The target is a MerR family transcriptional regulator from Gammaproteobacteria, possibly a single domain of it.

Target sequence: MYTVSQLAQRFQLSRTTLLYYEREGLLLPALRADNGYRWYGEAEVKRLEKIVSYRAYGMSVANILNLLNDTTPRCKRIY

Starting antibody Fv, with each chain numbered sequentially: VH: QVQLVQSGAEVKKPGASVKVSCKASGYTSTDNFINWVRQAPGQGLEWMGLIIPRNGLTNYAQKLQGRVTMTTDTSTSTAYMELRSLRSDDTAVYYCARVDIDLKQIYWGQGTLVTVSS VL: DIQMTQSPSSLSASVGDRVTITCKASQNVYEWLGWYQQKPGKAPKRLIYSASKLDSGVPSRFSGSGSGTEFTLTISNLQPEDFATYYCQQVNGKPNTFGQGTKLEIK

The two are predicted to dock like this:
């Protein structure tokens, strides 16, 4: 699990960039701790790897959102 | 190695349309998109827009909105840029630039000169 | 649109010099800025992406820095093949835009 600062350092991004991505719905933390800290897991790391690649080559945040959000989520049922 | 070959130079009159093609040959990934960039004689680069072949999504420069259409034909690995209602200030070299996400490469076409004269 | 303003518009320098080109954005573009080199009659070539990351095959004498609204390209130990026009491009979006260019002439 990564804090926002640790994730930013790993990807050579600013903390401001990661918070902007949260505001735009592009990358959400896995959870918010009781102290307000954001925590990011492996799924968020993999998603950010894709985001950075698309961004580096000029794809807009809106285009990436469209591209990444076309996946159908799994439904959990309790019987 | 990926090569991009663009269609040849064109001379057009004001009010006409032009459609420039950009054909990729060689290995290509499924995760790519194409930018179109133009450059008027003696001037700087101007981004025109992009297209994502996988879903057909486009994003155009505001000043060209309504006059430009970008399309792809995945069966021939060819991208197209059509510019309508041509004006003399549309005289430029038009470049396609294919971004391959998996290979982490940008490939450029050779450029297509479009001359708009009365 | 986000306007990108480069300075200087042109400069002259000698082989071996260190030169700096700056680019200002009218709005925050975060790290989403690239630097391109273009030689006469040729398509552009990207040198730097994400403000400071060197593209594949680009000599290490090229470097980029900055974030937000101010960015620099530095070329150390200038070589004869570095004579070209340089463009910044913001890729934060709405839409992507280039700077007006900086022509580098070698004395």
């Amino acid at each position: 699990m990564y804090t926002v600062s640790q994730l930013a350092q790993r990807f050579q991004l600013s903390r401001t960039t990661l918070l902007y991505y949260e505001r735009e719905g592009l990358l959400l933390p896995a959870l918010r701790a009781d102290n307000g800290y954001r925590w990011y897991g492996e799924a968020e790391v993999k998603r950010l790897e894709k985001i950075v690649s698309y961004r580096a080559y000029g794809m807009s945040v809106a285009n990436i959102l469209n591209l990444l959000n076309d996946t159908t989520p799994r439904c959990k049922r309790i019987y | 190695q990926v090569q991009l070959v663009q269609s040849g130079a064109e001379v057009k009159k004001p009010g006409a349309s032009v459609k420039v093609s950009c054909k990729a040959s060689g290995y290509t990934s499924t995760d790519n998109f194409i930018n179109w960039v133009r450059q008027a004689p003696g001037q700087g680069l101007e981004w025109m827009g992009l297209i994502i072949p996988r879903n057909g999504l486009t994003n155009y420069a505001q000043k060209l909105q309504g006059r430009v259409t970008m399309t792809t034909d995945t069966s021939t690995s060819t991208a197209y840029m059509e510019l309508r209602s041509l004006r003399s200030d549309d005289t430029a070299v038009y470049y396609c630039a294919r971004v391959d996400i998996d290979l982490k490469q940008i490939y450029w076409g050779q450029g297509t000169l479009v001359t708009v004269s009365s | 649109d986000i306007q990108m303003t480069q300075s200087p518009s042109s400069l002259s320098a000698s082989v071996g010099d260190r030169v700096t080109i700056t680019c200002k954005a009218s709005q925050n573009v975060y790290e989403w800025l690239g630097w391109y080199q273009q030689k006469p009659g040729k398509a552009p070539k990207r040198l730097i992406y994400s403000a400071s990351k060197l593209d594949s095959g680009v000599p290490s004498r090229f470097s980029g820095s900055g974030s937000g609204t101010e960015f620099t390209l530095t070329i150390s130990n200038l070589q004869p093949e570095d004579f070209a026009t340089y463009y910044c491009q913001q890729v934060n979006g709405k839409p992507n835009t280039f700077g007006q260019g900086t022509k580098l002439e070698i004395k």

All structures and effects described here were computed, by modelling each complex and comparing the predicted interfaces, and none was measured.

## Heavy-chain Leu57→Ser and light-chain Lys53→Arg

Heavy-chain Leu57 lay against the target's Asn63 and Asn66, while light-chain Lys53 touched target Gln12 and hydrogen-bonded to the backbone of Phe11. With Leu57→Ser and Lys53→Arg together, predicted binding was essentially unchanged. The serine gained a hydrogen bond to Asn66, and the arginine only grazed Gln12. The starting design remained the current lead.

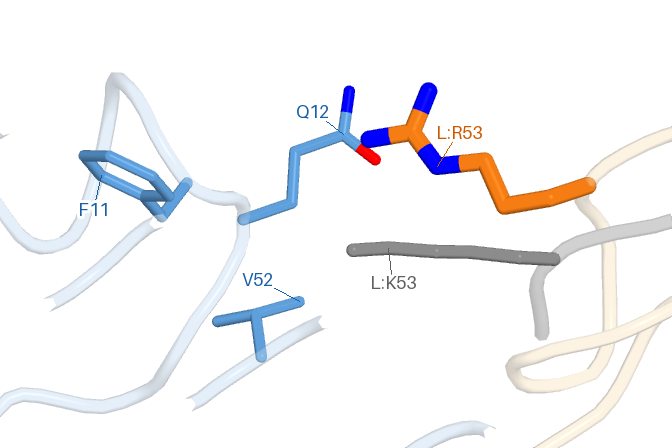
Light-chain Lys53→Arg near target Phe11 and Gln12, with the old side chain in gray, the new one in orange and target residues in blue. Throughout, dashed lines are the polar contacts of just the one model drawn; the description keeps to bonds found in a majority of the models.

## Heavy-chain Leu50→Tyr

Leu50→Tyr replaced a CDR-H2 residue that scarcely reached the target's Gly58. Predicted affinity increased sharply, and the variant became the current lead. The tyrosine packed against target Met59 and Asn63 and hydrogen-bonded to Asn63 and the Ser60 backbone. Its longer ring and hydroxyl probably bridged a gap that leucine could not, outweighing a few contacts lost elsewhere.

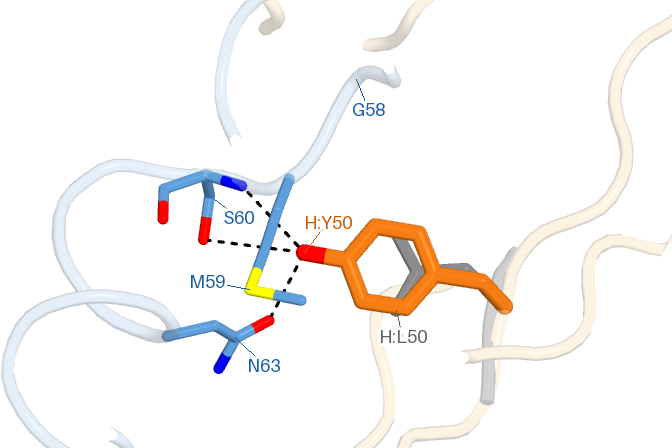
Heavy-chain Leu50→Tyr beside target Gly58, Met59, Ser60 and Asn63.

## Heavy-chain Ile52→Phe

Nearby, Ile52 rested on the target's Met59 and Asn63. The Ile52→Phe variant ranked worse and was dropped. The ring kept Met59 but exchanged Asn63 for Leu67, and heavy-chain Arg54 lost its own hold on Leu67. The extra bulk may have displaced a neighbour more than it added useful surface.

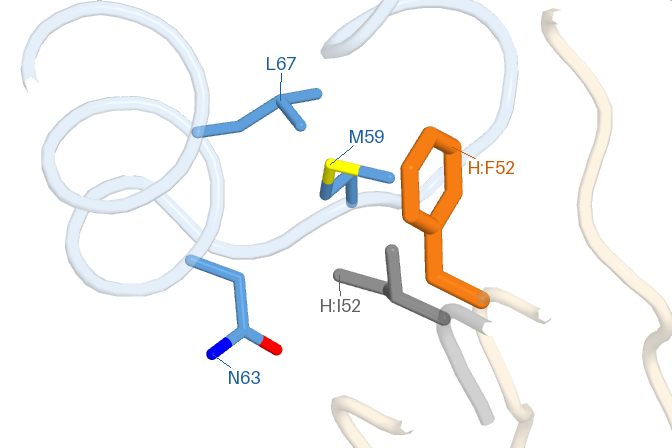
Heavy-chain Ile52→Phe with target Met59, Asn63 and Leu67.

## Light-chain Trp32→Glu

In CDR-L1, Trp32 covered the target's Leu13, Val52, Arg55 and Ala56. Trp32→Glu improved predicted binding, giving a new current lead. The glutamate formed a salt bridge with target Arg55 and a hydrogen bond with Tyr21, while light-chain Tyr30 settled against target Thr16 and Tyr20. Pairing a carboxylate with these polar groups was apparently worth more than the tryptophan's broad hydrophobic contact.

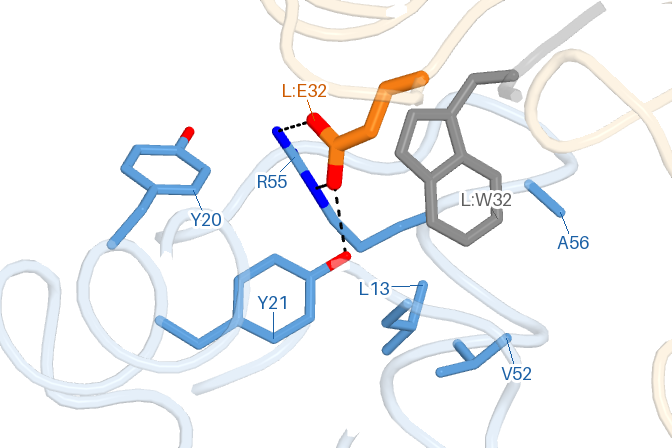
Light-chain Trp32→Glu among target Leu13, Tyr21, Val52, Arg55 and Ala56.

## Heavy-chain Val99→Thr and light-chain Glu32→Trp

Val99→Thr altered a heavy-chain residue packed against target Tyr57, and Glu32→Trp removed the light-chain partner of target Arg55 and Tyr21. Predicted affinity decreased steeply, so the current lead stood. The tryptophan recovered its old packing without the salt bridge or hydrogen bond, which likely explained part of the loss. The threonine still touched Tyr57, and any cost of its added polarity could not be separated out.

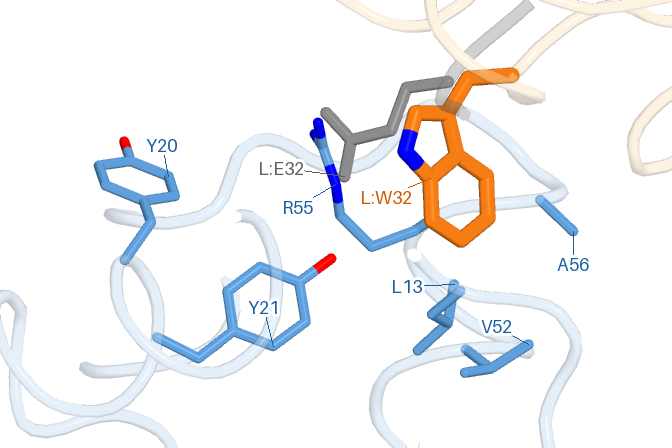
Light-chain Glu32→Trp facing target Leu13, Tyr21, Val52 and Arg55.

## Heavy-chain Phe33→Tyr and light-chain Lys53→Ser

Heavy-chain Phe33 packed against the target's Tyr57 and Met59, and light-chain Lys53 still met target Phe11 and Gln12. Phe33→Tyr with Lys53→Ser was computed to be strongly unfavorable and was discarded. Yet the tyrosine kept its packing and added hydrogen bonds to the Tyr54 and Tyr57 backbones, while the serine lost Phe11 but bonded to Gln12. These contacts did not explain the drop, and neither change could be singled out.

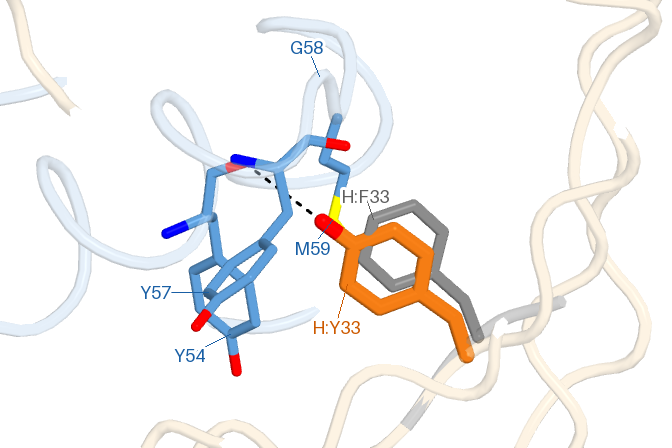
Heavy-chain Phe33→Tyr next to target Tyr54, Tyr57 and Met59.

## Light-chain Ser50→Tyr and Pro95→Thr

Ser50 in CDR-L2 only brushed the target's Ala56, and Pro95 in CDR-L3 had no stable contact with the target. The variant carrying Ser50→Tyr and Pro95→Thr ranked better, and both changes entered the current lead. The tyrosine packed against target Leu13, Val52 and Ala56 and hydrogen-bonded to Tyr21, reclaiming much of the patch that light-chain Trp32 had once covered. The threonine made no lasting contact, so the tyrosine was the more plausible contributor, though it was not tested alone.

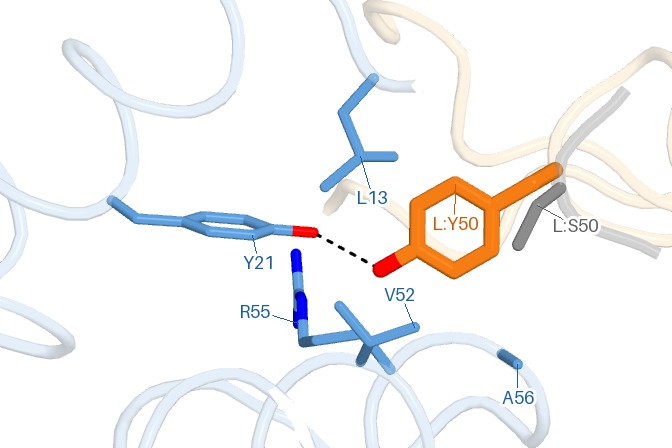
Light-chain Ser50→Tyr with target Leu13, Tyr21, Val52 and Ala56.

## Light-chain Tyr30→Leu and Glu32→Trp

Tyr30 lay on the target's Thr16 and Tyr20 and hydrogen-bonded to Arg23, while Glu32 engaged target Tyr21 and Arg55. Combining Tyr30→Leu with Glu32→Trp reduced predicted binding, and neither was kept. The leucine only skimmed target Thr17, the tryptophan returned to its hydrophobic patch, and light-chain Glu31 lost its bonds to target Ser14. The loop seemed to have shed too much of its polar network, although each change's share was unclear.

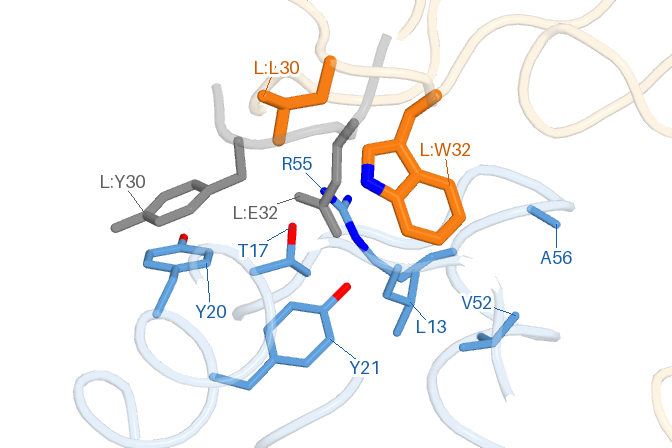
Light-chain Tyr30→Leu and Glu32→Trp near target Thr17, Tyr20, Tyr21 and Arg55.

## Light-chain Glu32→Trp

This variant made Glu32→Trp alone, replacing the residue that bonded to the target's Tyr21 and Arg55. It ranked worse, so the glutamate stayed. The tryptophan again covered target Leu13, Val52, Arg55 and Ala56, but the antibody shifted on the target and light-chain Tyr30 left Thr16 and Tyr20. The glutamate probably helped both through its charge and by leaving its neighbours room to sit well.

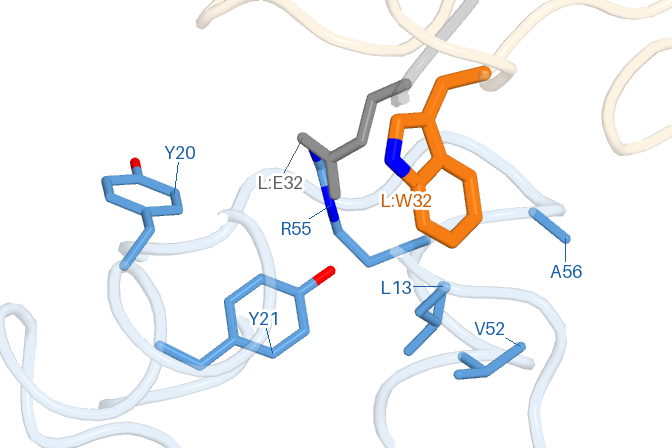
Light-chain Glu32→Trp with target Leu13, Tyr20, Tyr21 and Arg55.

## Heavy-chain Tyr50→Gln and light-chain Asn92→Pro

Heavy-chain Tyr50 packed against target Met59 and Asn63 and hydrogen-bonded to Ser60 and Asn63. Light-chain Asn92 bonded to target Tyr20 and, through its backbone, to Arg55. With Tyr50→Gln and Asn92→Pro, predicted affinity decreased greatly, and the pair was set aside. The glutamine kept Met59 and bonded to the Gly58 and Ser60 backbones but missed Asn63. The proline touched Gly58 and made neither of the asparagine's bonds, and light-chain Asn96 lost its bond to Gly58. Either change could have driven the decline.

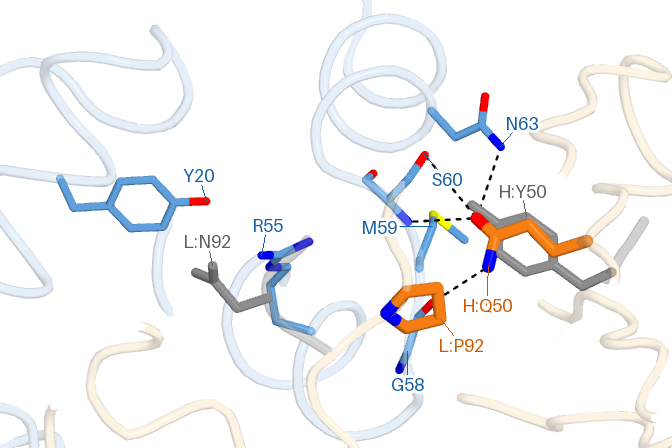
Heavy-chain Tyr50→Gln and light-chain Asn92→Pro near target Tyr20, Arg55, Gly58, Ser60 and Asn63.

## Heavy-chain Arg54→Lys

Arg54 leaned on the target's Leu67. Arg54→Lys left predicted binding about the same and was not adopted. The lysine hardly touched Leu67, suggesting that this contact contributed little.

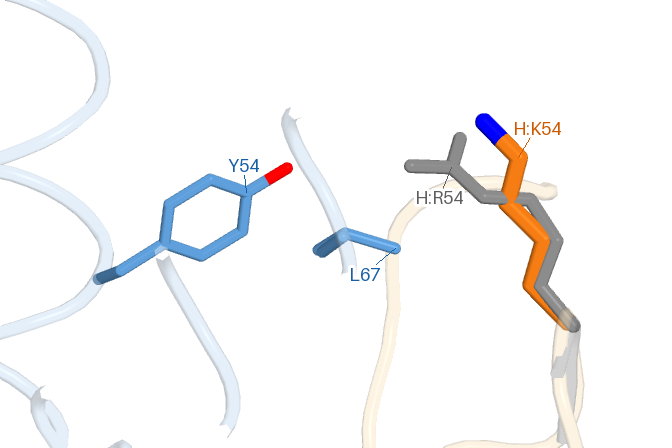
Heavy-chain Arg54→Lys near target Tyr54 and Leu67.

## Heavy-chain Thr58→Ser

Thr58 made only glancing contact with the target's Asn63. Thr58→Ser was computed to be neutral, and the current lead held. The serine was just as marginal, so the missing methyl group presumably had little to do at the interface.

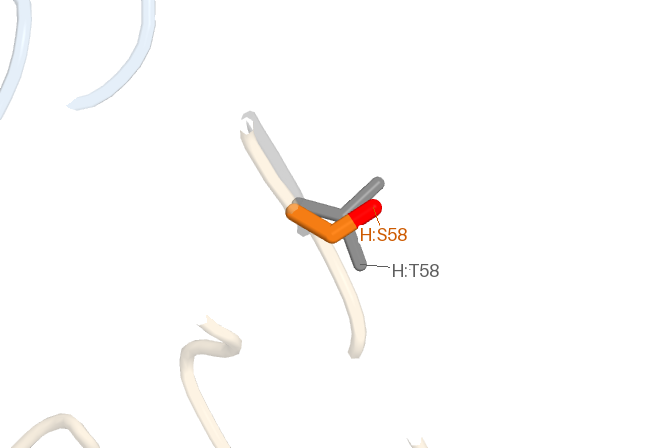
Heavy-chain Thr58→Ser, with no target residue close enough to be drawn.

## Heavy-chain Gln105→Met

In CDR-H3, Gln105 just reached the target's Tyr57. The Gln105→Met variant ranked level with the current lead and did not replace it. The methionine hydrogen-bonded to Tyr57 through its backbone, which needs no particular side chain. Heavy-chain Asp31 and Asp102 also formed salt bridges with target Lys50, to no evident benefit.

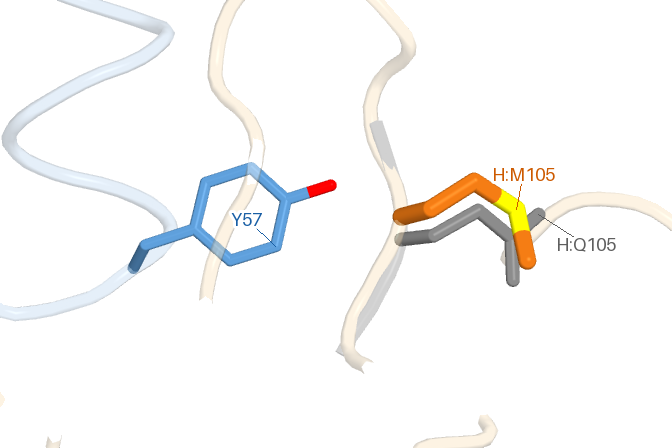
Heavy-chain Gln105→Met beside target Tyr57.

## Light-chain Tyr50→Lys and Asn96→Met

Tyr50 covered the target's Leu13, Val52 and Ala56 and bonded to Tyr21, while Asn96 hydrogen-bonded to the target's Gly58 backbone. Tyr50→Lys with Asn96→Met greatly reduced predicted binding and was not carried forward. The lysine only grazed Leu13, Tyr21 and Arg55, the methionine touched Gly58 without bonding, and light-chain Glu32 lost its salt bridge. A positive charge beside target Arg55 and a hydrophobic patch was plausibly a poor match, but the lost Gly58 bond may also have mattered.

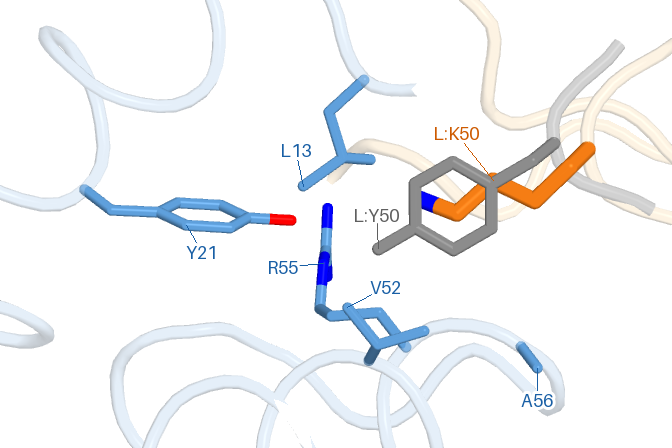
Light-chain Tyr50→Lys among target Leu13, Tyr21, Val52, Arg55 and Ala56.

## Heavy-chain Ile101→Leu and light-chain Val91→Thr

Heavy-chain Ile101 packed against target Ser53, Tyr54 and Tyr57, and light-chain Val91 against target Gly58. After Ile101→Leu and Val91→Thr, predicted binding was effectively unchanged, as was the current lead. The leucine lost Ser53 but kept both tyrosines, and the threonine still met Gly58. Side chains of similar size seemed to do much the same job.

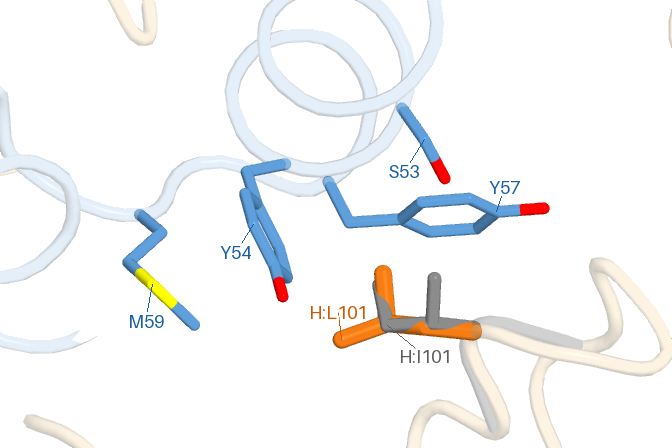
Heavy-chain Ile101→Leu with target Ser53, Tyr54 and Tyr57.

## Heavy-chain Arg54→Tyr

Arg54→Tyr put an aromatic ring where the arginine rested on the target's Leu67. Predicted affinity held steady, and the arginine was retained. The tyrosine also packed against Leu67. With arginine, lysine and tyrosine all ranking alike, this position appeared to need neither a charge nor a ring.

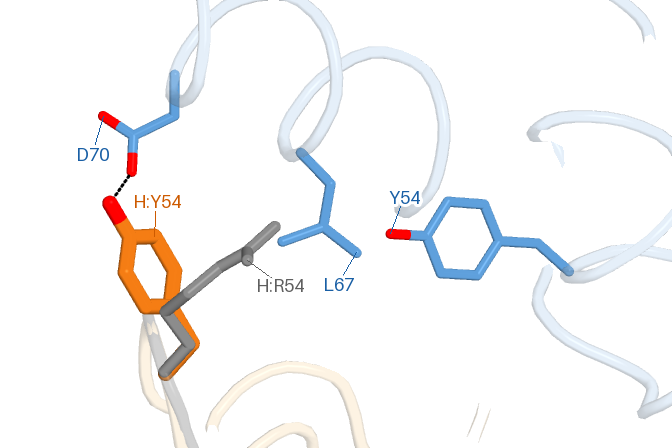
Heavy-chain Arg54→Tyr near target Tyr54, Leu67 and Asp70.

## Heavy-chain Leu57→Pro

Leu57 still lay against the target's Asn63 and Asn66. Leu57→Pro ranked about the same and was not taken up. The proline kept only a faint contact with Asn63. As the earlier variant containing serine had suggested, leucine's packing on these polar residues probably added little.

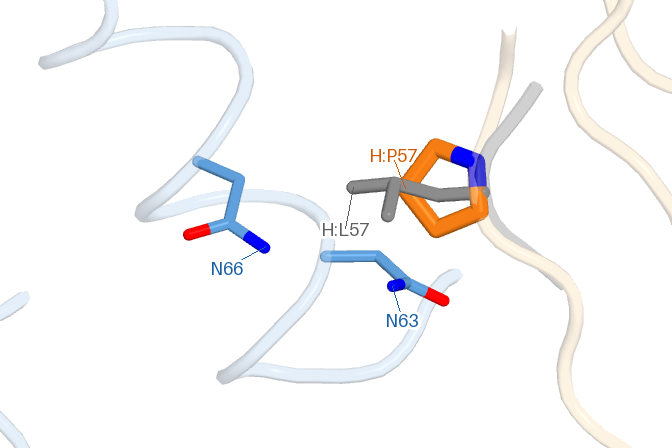
Heavy-chain Leu57→Pro beside target Asn63 and Asn66.

## Heavy-chain Ile106→Thr

Ile106 was one of several residues packed around the target's Tyr57. Ile106→Thr was computed to make no real difference, leaving the current lead in place. The smaller threonine scarcely reached Tyr57, but heavy-chain Phe33, Val99 and Ile101 may have covered that ring well enough.

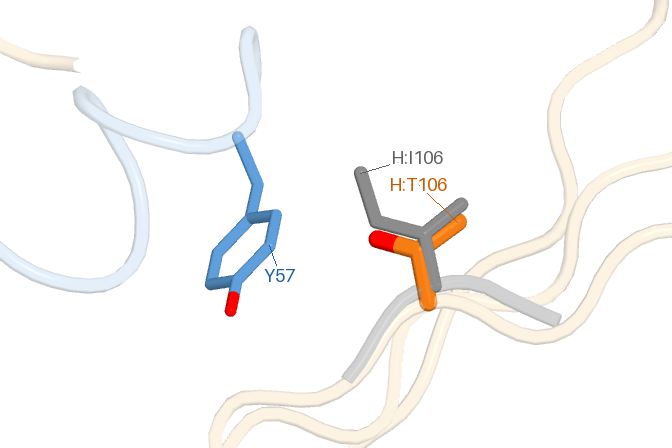
Heavy-chain Ile106→Thr next to target Tyr57.

## The final design

The best design carried heavy-chain Leu50→Tyr and light-chain Trp32→Glu, Ser50→Tyr and Pro95→Thr. It ranked far better than the start, and its interface was predicted with confidence.

Final sequence: VH: QVQLVQSGAEVKKPGASVKVSCKASGYTSTDNFINWVRQAPGQGLEWMGYIIPRNGLTNYAQKLQGRVTMTTDTSTSTAYMELRSLRSDDTAVYYCARVDIDLKQIYWGQGTLVTVSS VL: DIQMTQSPSSLSASVGDRVTITCKASQNVYEELGWYQQKPGKAPKRLIYYASKLDSGVPSRFSGSGSGTEFTLTISNLQPEDFATYYCQQVNGKTNTFGQGTKLEIK

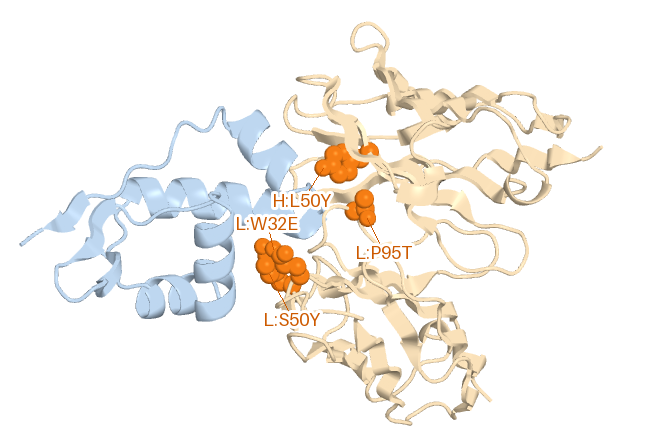
The final complex, with the target in pale blue, the antibody in pale orange and side chains that differ from the start as orange spheres.

## What this target wants from a binder

The predictions favor tyrosine at heavy-chain position 50, where it can pack against target Met59 and hydrogen-bond to Ser60 and Asn63. They also favor glutamate at light-chain position 32, paired with target Arg55 and Tyr21. Both preferences rest on single changes. Tyrosine at light-chain position 50, covering target Leu13, Val52 and Ala56, is supported too, though only by paired changes.

The modelled interface also surrounds target Tyr57 with heavy-chain Phe33, Val99 and Ile101, and draws hydrogen bonds from light-chain Tyr30, Glu31, Asn92 and Asn96. Keeping the first group hydrophobic and the second able to form those bonds is the cautious choice, since none was varied alone. Heavy-chain positions 54, 57, 58, 105 and 106 tolerated the replacements tried.

The predictions argue against tryptophan at light-chain position 32 and phenylalanine at heavy-chain position 52, where bulk appeared to disturb neighbouring contacts. Threonine at heavy-chain 99, tyrosine at heavy-chain 33, glutamine at heavy-chain 50, and light-chain Ser53, Pro92, Lys50 and Met96 each belonged to a strongly unfavorable pair and deserve caution. Overall, the predictions favor extending side chains that fall short of the target and matching its polar groups, while preserving the contacts around them.